Designing a minibinder against an HTH MarR-type domain-containing protein

The site on this bacterial HTH MarR-type domain-containing protein poses a mixed chemical problem. Its helices present leucine, isoleucine and aromatic side chains alongside amides and charged groups. A binder has to cover the greasy surface while leaving polar groups with either a partner or access to water.

The target sequence is: MDFIKGIELPYKILRAYGQICKGICKKTQIPQTAFDILMFLANNPNLNTARDIVQIRGIKANLVSINVDRLVNEGLLERRPAPGDRRKTILVCTEKAAPFIEQGHIIQSQFLEQLFQGIDAAQYQNFLGTLDRIDQNTTNMMKGKM

The starting minibinder, 67 residues long, is: MSLFGPEDRLFRRMEREYPDTPVFRAFKRLARLFSDFPPPLREGAARFLKPIFEPYAREVIRRERRR

The predicted pose of the binder on its target:
């Protein structure tokens, strides 16, 4: 019944986020992927390598490389040797990045507010209860016949 | 431990233990997007998404084991 909706909704949410980010990306002249990397690094201080972005955020290695280079050239990121392992390179957000990161937080807060608009806590709990009841009824049907 | 943070133990366990299906991939991409968000906002999103996501992952694994 909802397999197609299950796939479509997450991708619609991703596209909606891309649309709300268009303004800051146009104003700042940075691509969406570069903005995503900047926000990932800003909000995950313990995950600060290109490998972390590839493996954990899931952005392809060539795109990470291109966009990190761009952010460094724009003065929004710096490459530094890691404390305790000078062969390891870490990525550090600069003071120049601070206003971009703050604008990004505002956009992210606005996005979540709009995403959940019109859904109060009681309505959401009723939805979860409905799902739990259907799950339990399905389990009971399988025990009784199957 | 934040559900949609990159260090989220539940999400990392689901990646290891659950089959790679179109539905799971879609939700994984969404969870990865929220890792760009500050922790308080991740927690808000996680409260909404975790109950939806976990039953889906359990159902996929149950189907694969019936083969």
């Amino acid at each position: 019944m909802d397999f197609i909706k299950g796939i479509e909704l997450p991708y619609k949410i991703l596209r909606a986020y891309g649309q709300i980010c268009k303004g800051i990306c146009k104003k700042t002249q940075i691509p969406q992927t570069a903005f995503d990397i900047l926000m990932f690094l800003a909000n995950n201080p313990n995950l600060n390598t290109a490998r972390d972005i590839v493996q954990i955020r899931g952005i392809k290695a060539n795109l990470v490389s291109i966009n990190v280079d761009r952010l460094v050239n724009e003065g929004l990121l710096e490459r530094r040797p890691a404390p305790g392992d000078r062969r390891k390179t870490i990525l550090v957000c600069t003071e120049k990045a601070a206003p971009f990161i703050e604008q990004g937080h505002i956009i992210q807060s606005q996005f979540l507010e709009q995403l959940f608009q019109g859904i109060d806590a009681a309505q959401y709990q009723n939805f979860l209860g409905t799902l739990d009841r259907i799950d339990q009824n399905t389990t009971n049907m399988m025990k009784g016949k199957m | 431990m934040s559900l949609f943070g990159p260090e989220d133990r539940l999400f990392r366990r689901m990646e290891r233990e659950y089959p790679d299906t179109p539905v799971f991939r879609a939700f994984k991409r969404l969870a990865r997007l929220f890792s760009d968000f500050p922790p308080p906002l991740r927690e808000g999103a996680a409260r909404f998404l975790k109950p939806i996501f976990e039953p889906y992952a359990r159902e996929v694994i149950r189907r694969e084991r019936r083969r």

Every structure here is computed, and every effect on binding comes from a prediction model's assessment of the interface, with nothing measured. Each variant is made from, and compared with, the best design so far, called the template.

Problem. Binder L41, in helix 3, rests against target Q108, S109 and L112. What does L41F do?

Solution. It is predicted to be very harmful, and the template stays. The variant cannot be placed reliably on the target. A rigid ring is probably too bulky for a space that accommodates leucine.

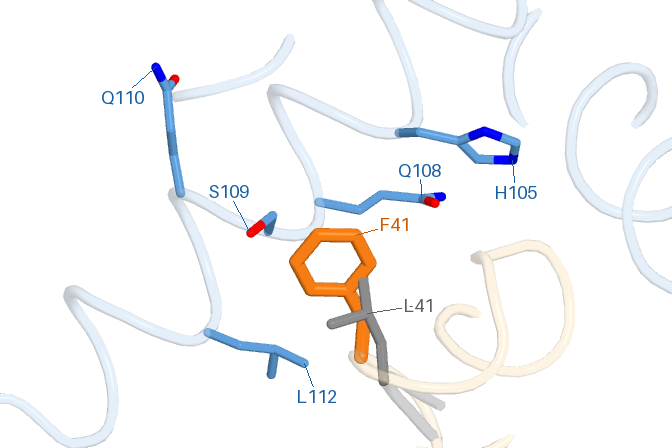
L41F laid onto the template's pose near target Q108, S109 and L112, with the old side chain gray, the new one orange and target residues blue. In every panel, a dashed line is a polar contact in that particular model; a bond that most other predictions lack is treated as absent in the text.

Problem. Binder D36 lies near the like-charged target D36, touches target M39, forms a salt bridge with R57 and makes backbone hydrogen bonds with N43 and Q108. Binder R62 has no steady contact. How does D36I with R62L fare?

Solution. Predicted affinity is lower, and neither substitution is kept. The pose is uncertain. Losing the salt bridge may cost more than relieving the repulsion gains, though R62L could contribute.

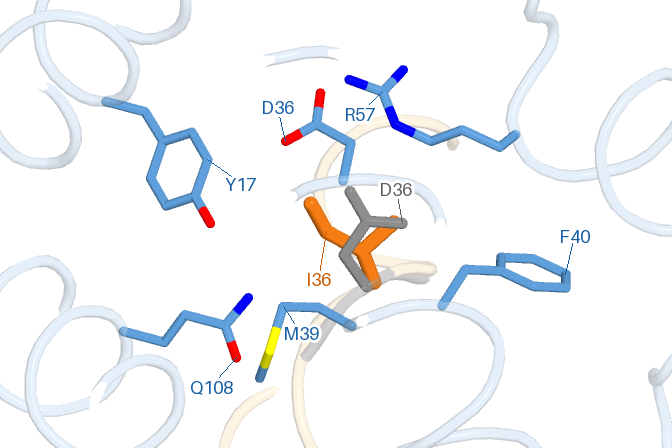
D36I with target D36, M39, R57 and Q108.

Problem. Binder P22, in helix 2, makes no consistent contact with the target. What follows from P22F?

Solution. It is predicted to be harmless, with no gain to carry forward. The ring reaches target I7 and Y11, and binder R62 pairs with target D135, while binder P6 loses its contacts. These changes may offset each other.

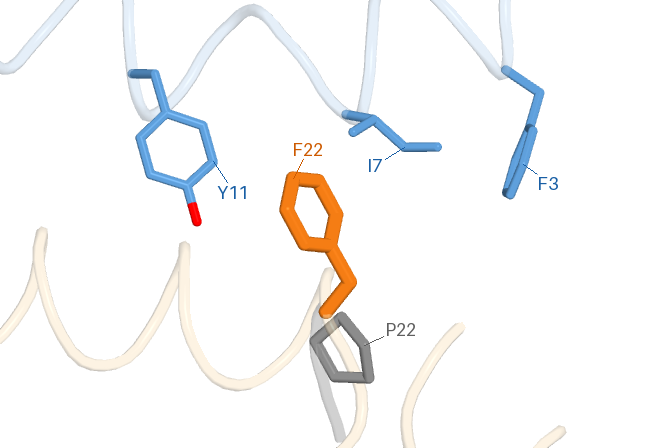
P22F with target F3, I7 and Y11.

Problem. Binder F37, in a loop, nestles among target Y17, Q108, F111 and L112, while binder G44 in helix 3 has no steady partner. What happens with F37N and G44F?

Solution. Predicted affinity is far lower, so both are dropped. No dependable complex emerges. A small amide probably cannot replace a ring in this largely hydrophobic pocket, and added bulk at position 44 may also interfere.

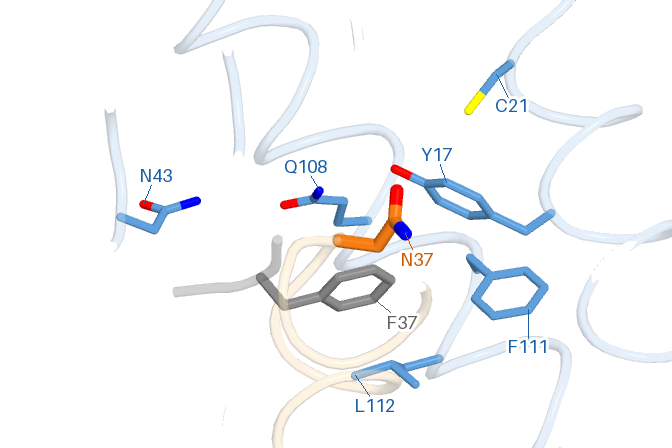
F37N laid onto the template's pose near target Y17, Q108, F111 and L112.

Problem. In helix 3, binder F48 lies against target F116 and Y124, with a backbone hydrogen bond to the latter. Binder L49 only grazes that tyrosine. What do F48D and L49Y do together?

Solution. The pair is predicted to be harmful and is set aside, with its placement unresolved. A short, charged aspartate may suit this aromatic patch poorly, but its effect cannot be separated from that of L49Y.

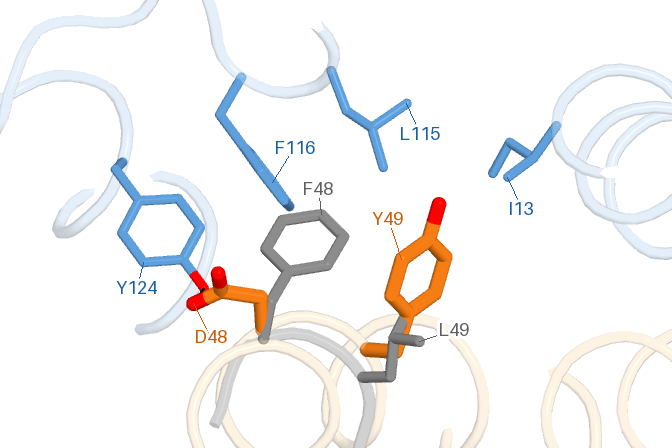
F48D and L49Y with target L115, F116 and Y124.

Problem. Binder F34, in helix 2, touches target L112. How does F34Y compare?

Solution. Predicted affinity is lower, and phenylalanine stays. There is no trustworthy pose to inspect, but the added hydroxyl may be buried among nonpolar side chains without a hydrogen bond partner.

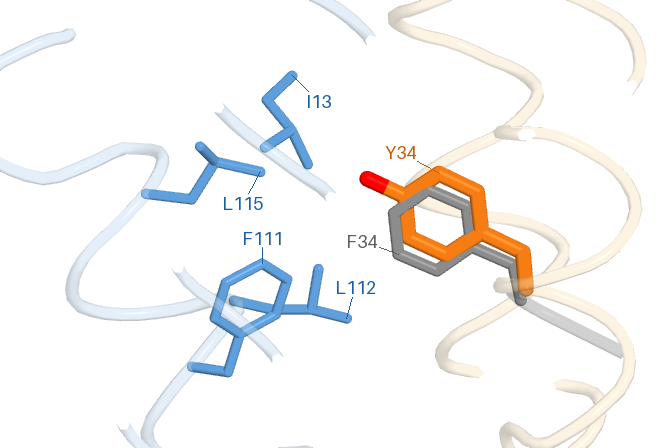
F34Y with target I13, F111, L112 and L115.

Problem. Binder loop residue P6 meets target L47 and I56, and binder I52 in helix 3 meets target F127. What is the effect of P6R with I52E?

Solution. The combination is predicted to be strongly harmful and is discarded. Its binding geometry is unclear. A carboxylate facing a phenylalanine is a plausible cause, although replacing the rigid proline could matter too.

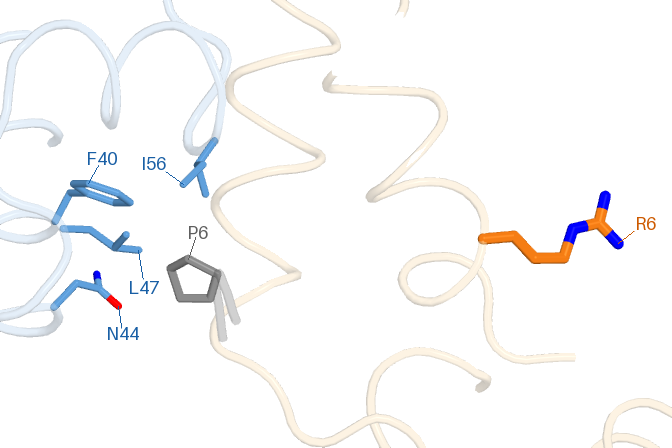
P6R laid onto the template's pose near target L47 and I56.

Problem. Binder R42, in helix 3, hydrogen bonds to target N44 and the backbone of target N43. Binder R66 has no lasting contact. What comes of R42T with R66V?

Solution. Predicted affinity is much lower, no reliable arrangement is found, and the template stands. Threonine is probably too short to make arginine's hydrogen bonds, though R66V may share the blame.

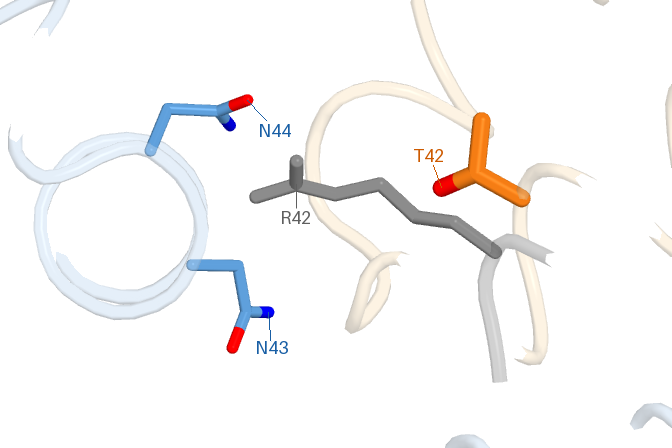
R42T with target N43 and N44.

Problem. Binder E7, in a loop, only brushes target N46. What does E7Q change?

Solution. Predicted affinity is about the same, and E7 is retained. The glutamine skims target L47 and I56, while binder P6, V23 and R32 lose some contact. The charge at this peripheral position seems to matter little.

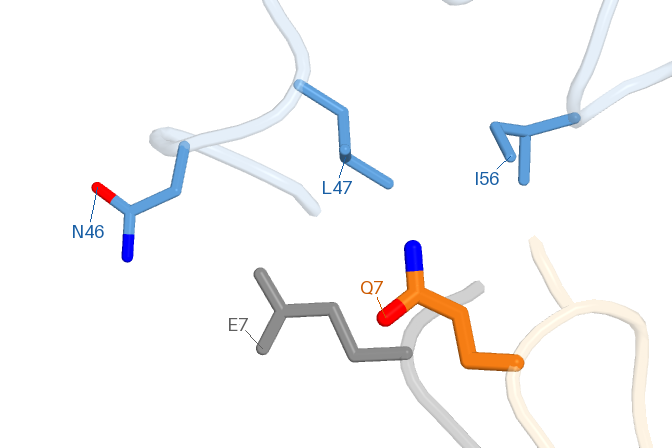
E7Q with target N46, L47 and I56.

Problem. Binder L30, in helix 2, fits against target P10, I13 and L14, and binder I52 touches target F127. How do L30F and I52V perform?

Solution. Together they are predicted to be harmful, and neither is adopted. The model does not settle on a pose. Both remain hydrophobic, so shape is the likely issue: the ring may crowd its neighbors, or valine may fall short.

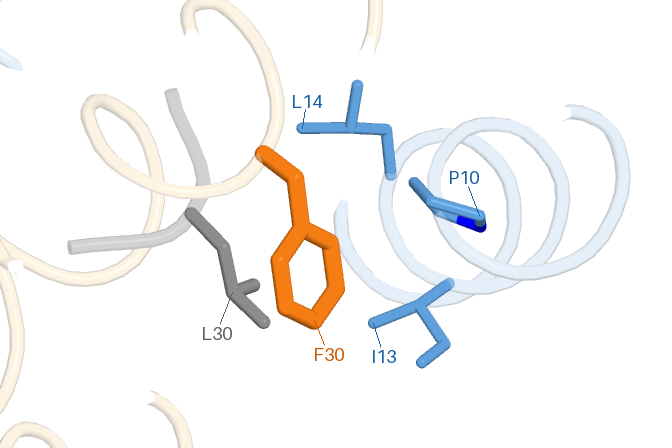
L30F with target P10, I13 and L14.

Problem. What happens when L30K alone replaces that binder leucine beside target P10, I13 and L14?

Solution. Predicted affinity is far lower, and leucine stays. Although the new contacts cannot be assigned, burying a charge against this nonpolar patch is the likely penalty.

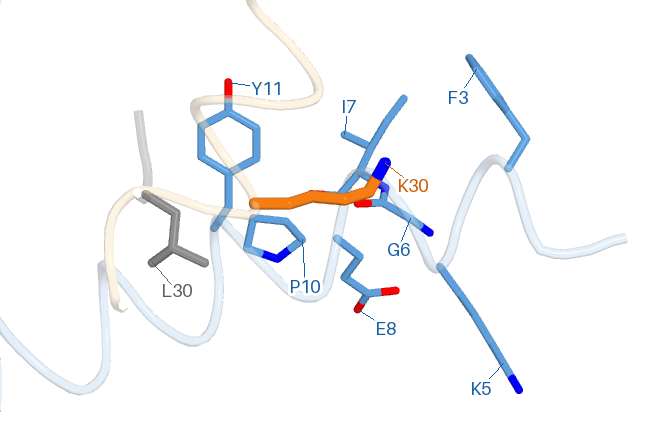
L30K laid onto the template's pose near target G6, I7, P10 and Y11.

Problem. Binder R12, in helix 1, has no regular target partner, while binder L30 covers the same hydrophobic patch. What results from R12L with L30R?

Solution. This variant is predicted to be very harmful and is dropped, again without a credible pose. R12L is not tested alone, but the result agrees with L30K in suggesting that position 30 tolerates positive charge poorly.

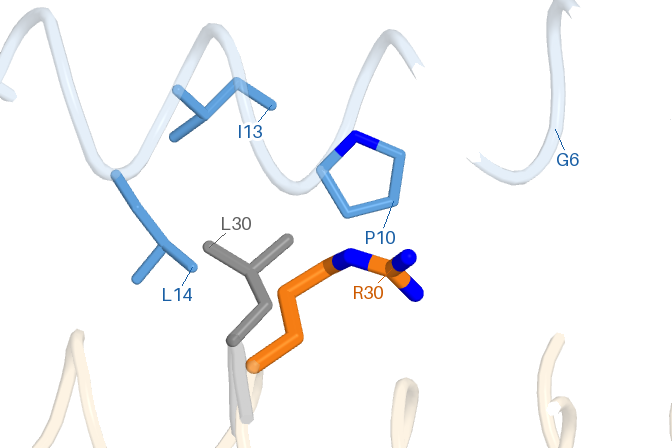
L30R laid onto the template's pose near target P10, I13 and L14.

Problem. In helix 2, binder R29 lies along target Y11 and L14. Binder R32 touches target R57 and G58, with hydrogen bonds involving the backbone to I56 and R57. What do R29E and R32D do?

Solution. Predicted affinity is much higher, and this variant becomes the template. E29 touches and hydrogen bonds to target Y11, while D32 keeps the contact and backbone hydrogen bond with target R57. Binder A26, D36 and Y56 gain contacts with target I7, D36 and M1, respectively, and binder P6 disengages. The new hydrogen bond or a shift in seating may help, but neither substitution can be credited alone.

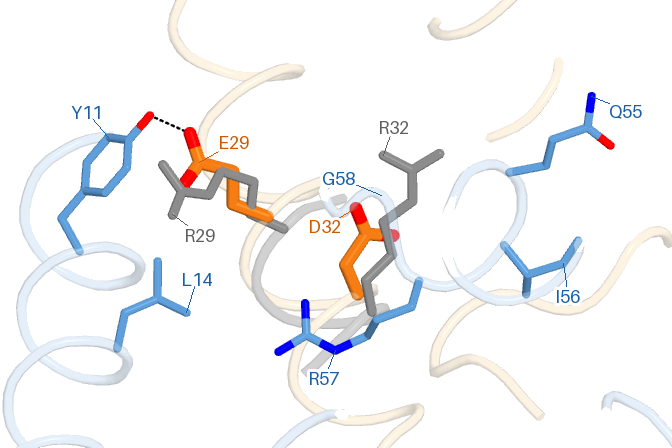
R29E and R32D with target Y11, L14, I56 and R57.

Problem. Binder F27, in helix 2, now sits over target G6 and P10. What is the effect of F27W?

Solution. It is predicted to be very helpful and joins R29E and R32D in the template. Tryptophan stays against target P10 and hydrogen bonds to the backbone of G6. Binder L30 gains contact with target L14, while binder E29 loses its hold on target Y11. Glycine leaves its backbone accessible, which probably lets the indole NH add a polar anchor while the ring preserves packing.

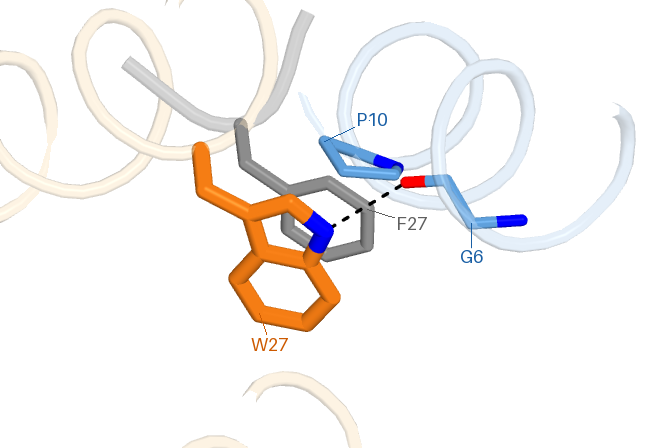
F27W with target G6 and P10.

Problem. Binder F48 still contacts target F116 and Y124. How does F48Y fare?

Solution. It is predicted to be harmless but is not carried forward. Tyrosine keeps those contacts and adds target I119, while binder M1 and P55 reach target I56 and L131, respectively. There seems to be room for a hydroxyl here, though the extra contacts bring no clear advantage.

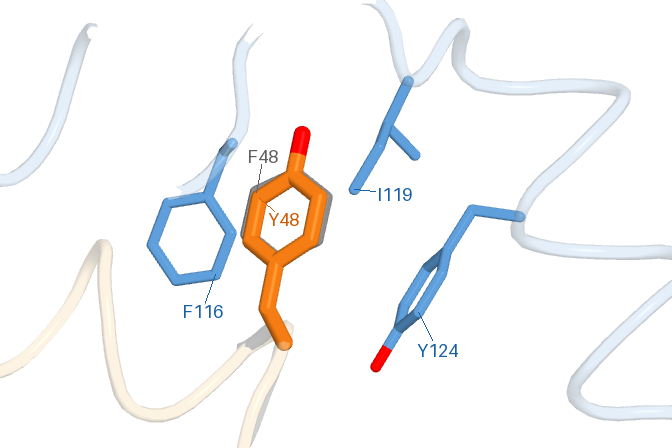
F48Y with target F116, I119 and Y124.

Problem. Binder R58, in helix 3, forms a salt bridge with target D135 in this template. What does R58K do?

Solution. Predicted affinity is essentially unchanged, and arginine stays. Lysine makes the same salt bridge, suggesting that either long, positive side chain serves.

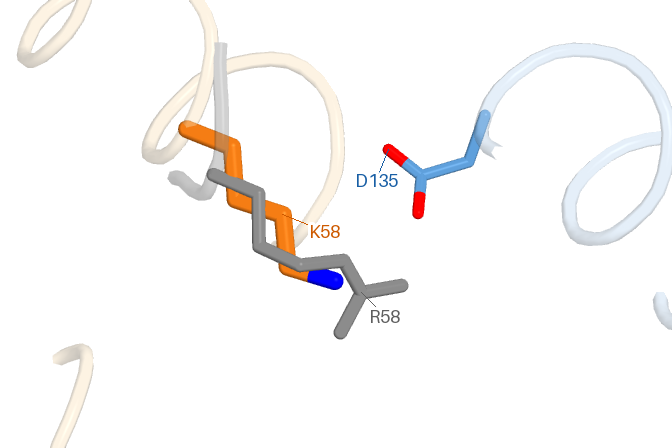
R58K with target D135.

Problem. Binder D32 adjoins target R57, and binder F48 leans on target F116 and Y124. What happens with D32R and F48R?

Solution. The pair is predicted to be harmless, leaving the template as it is. Both arginines preserve the earlier contacts, including the backbone hydrogen bonds, and R32 also touches target G58. At position 48, arginine's long hydrocarbon stem may stand in for the ring as aspartate could not. A negative charge at position 32 appears dispensable, although the two substitutions could be compensating for each other.

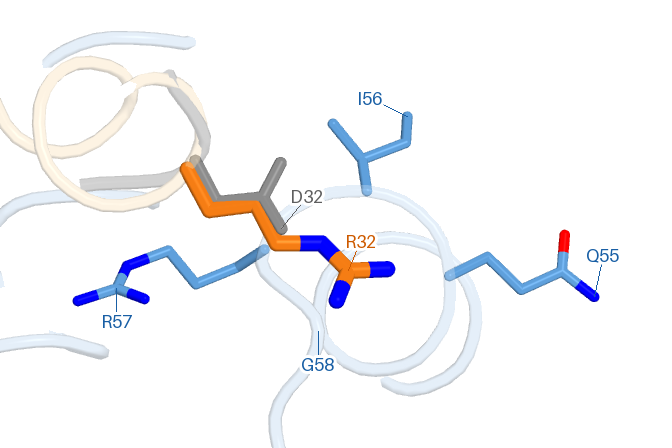
D32R with target I56, R57 and G58.

The best design overall carries F27W, R29E and R32D, and its predicted affinity is far higher than that of the start. Its sequence is: MSLFGPEDRLFRRMEREYPDTPVFRAWKELADLFSDFPPPLREGAARFLKPIFEPYAREVIRRERRR

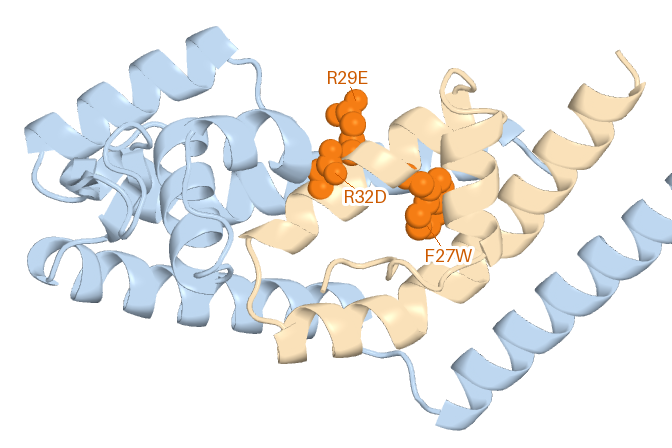
The whole final complex, with the target pale blue, the binder pale orange and the side chains changed by F27W, R29E and R32D as orange spheres.

The predictions favor a binder whose helices 2 and 3 and connecting loop present closely fitted hydrophobic side chains: leucine at 30 against target P10, I13 and L14, and phenylalanine at 34 and leucine at 41 against target L112. They strongly favor tryptophan at 27, which both packs and bonds to the target backbone, and the E29 and D32 pair, whose separate roles remain unresolved. Evidence from paired substitutions also supports keeping binder F37 and I52 for packing, and binder D36 and R42 for polar contacts around target N43, N44 and R57.

The modelled interface is more forgiving at binder position 48, which accepts aromatic side chains and, alongside D32R, arginine, and at 58, where lysine or arginine meets target D135. The predictions argue against positive charge at 30, a hydroxyl on the ring at 34 and an aromatic ring at 41, and, less certainly, against acidic residues at 48 or 52 and small polar ones at 37 or 42.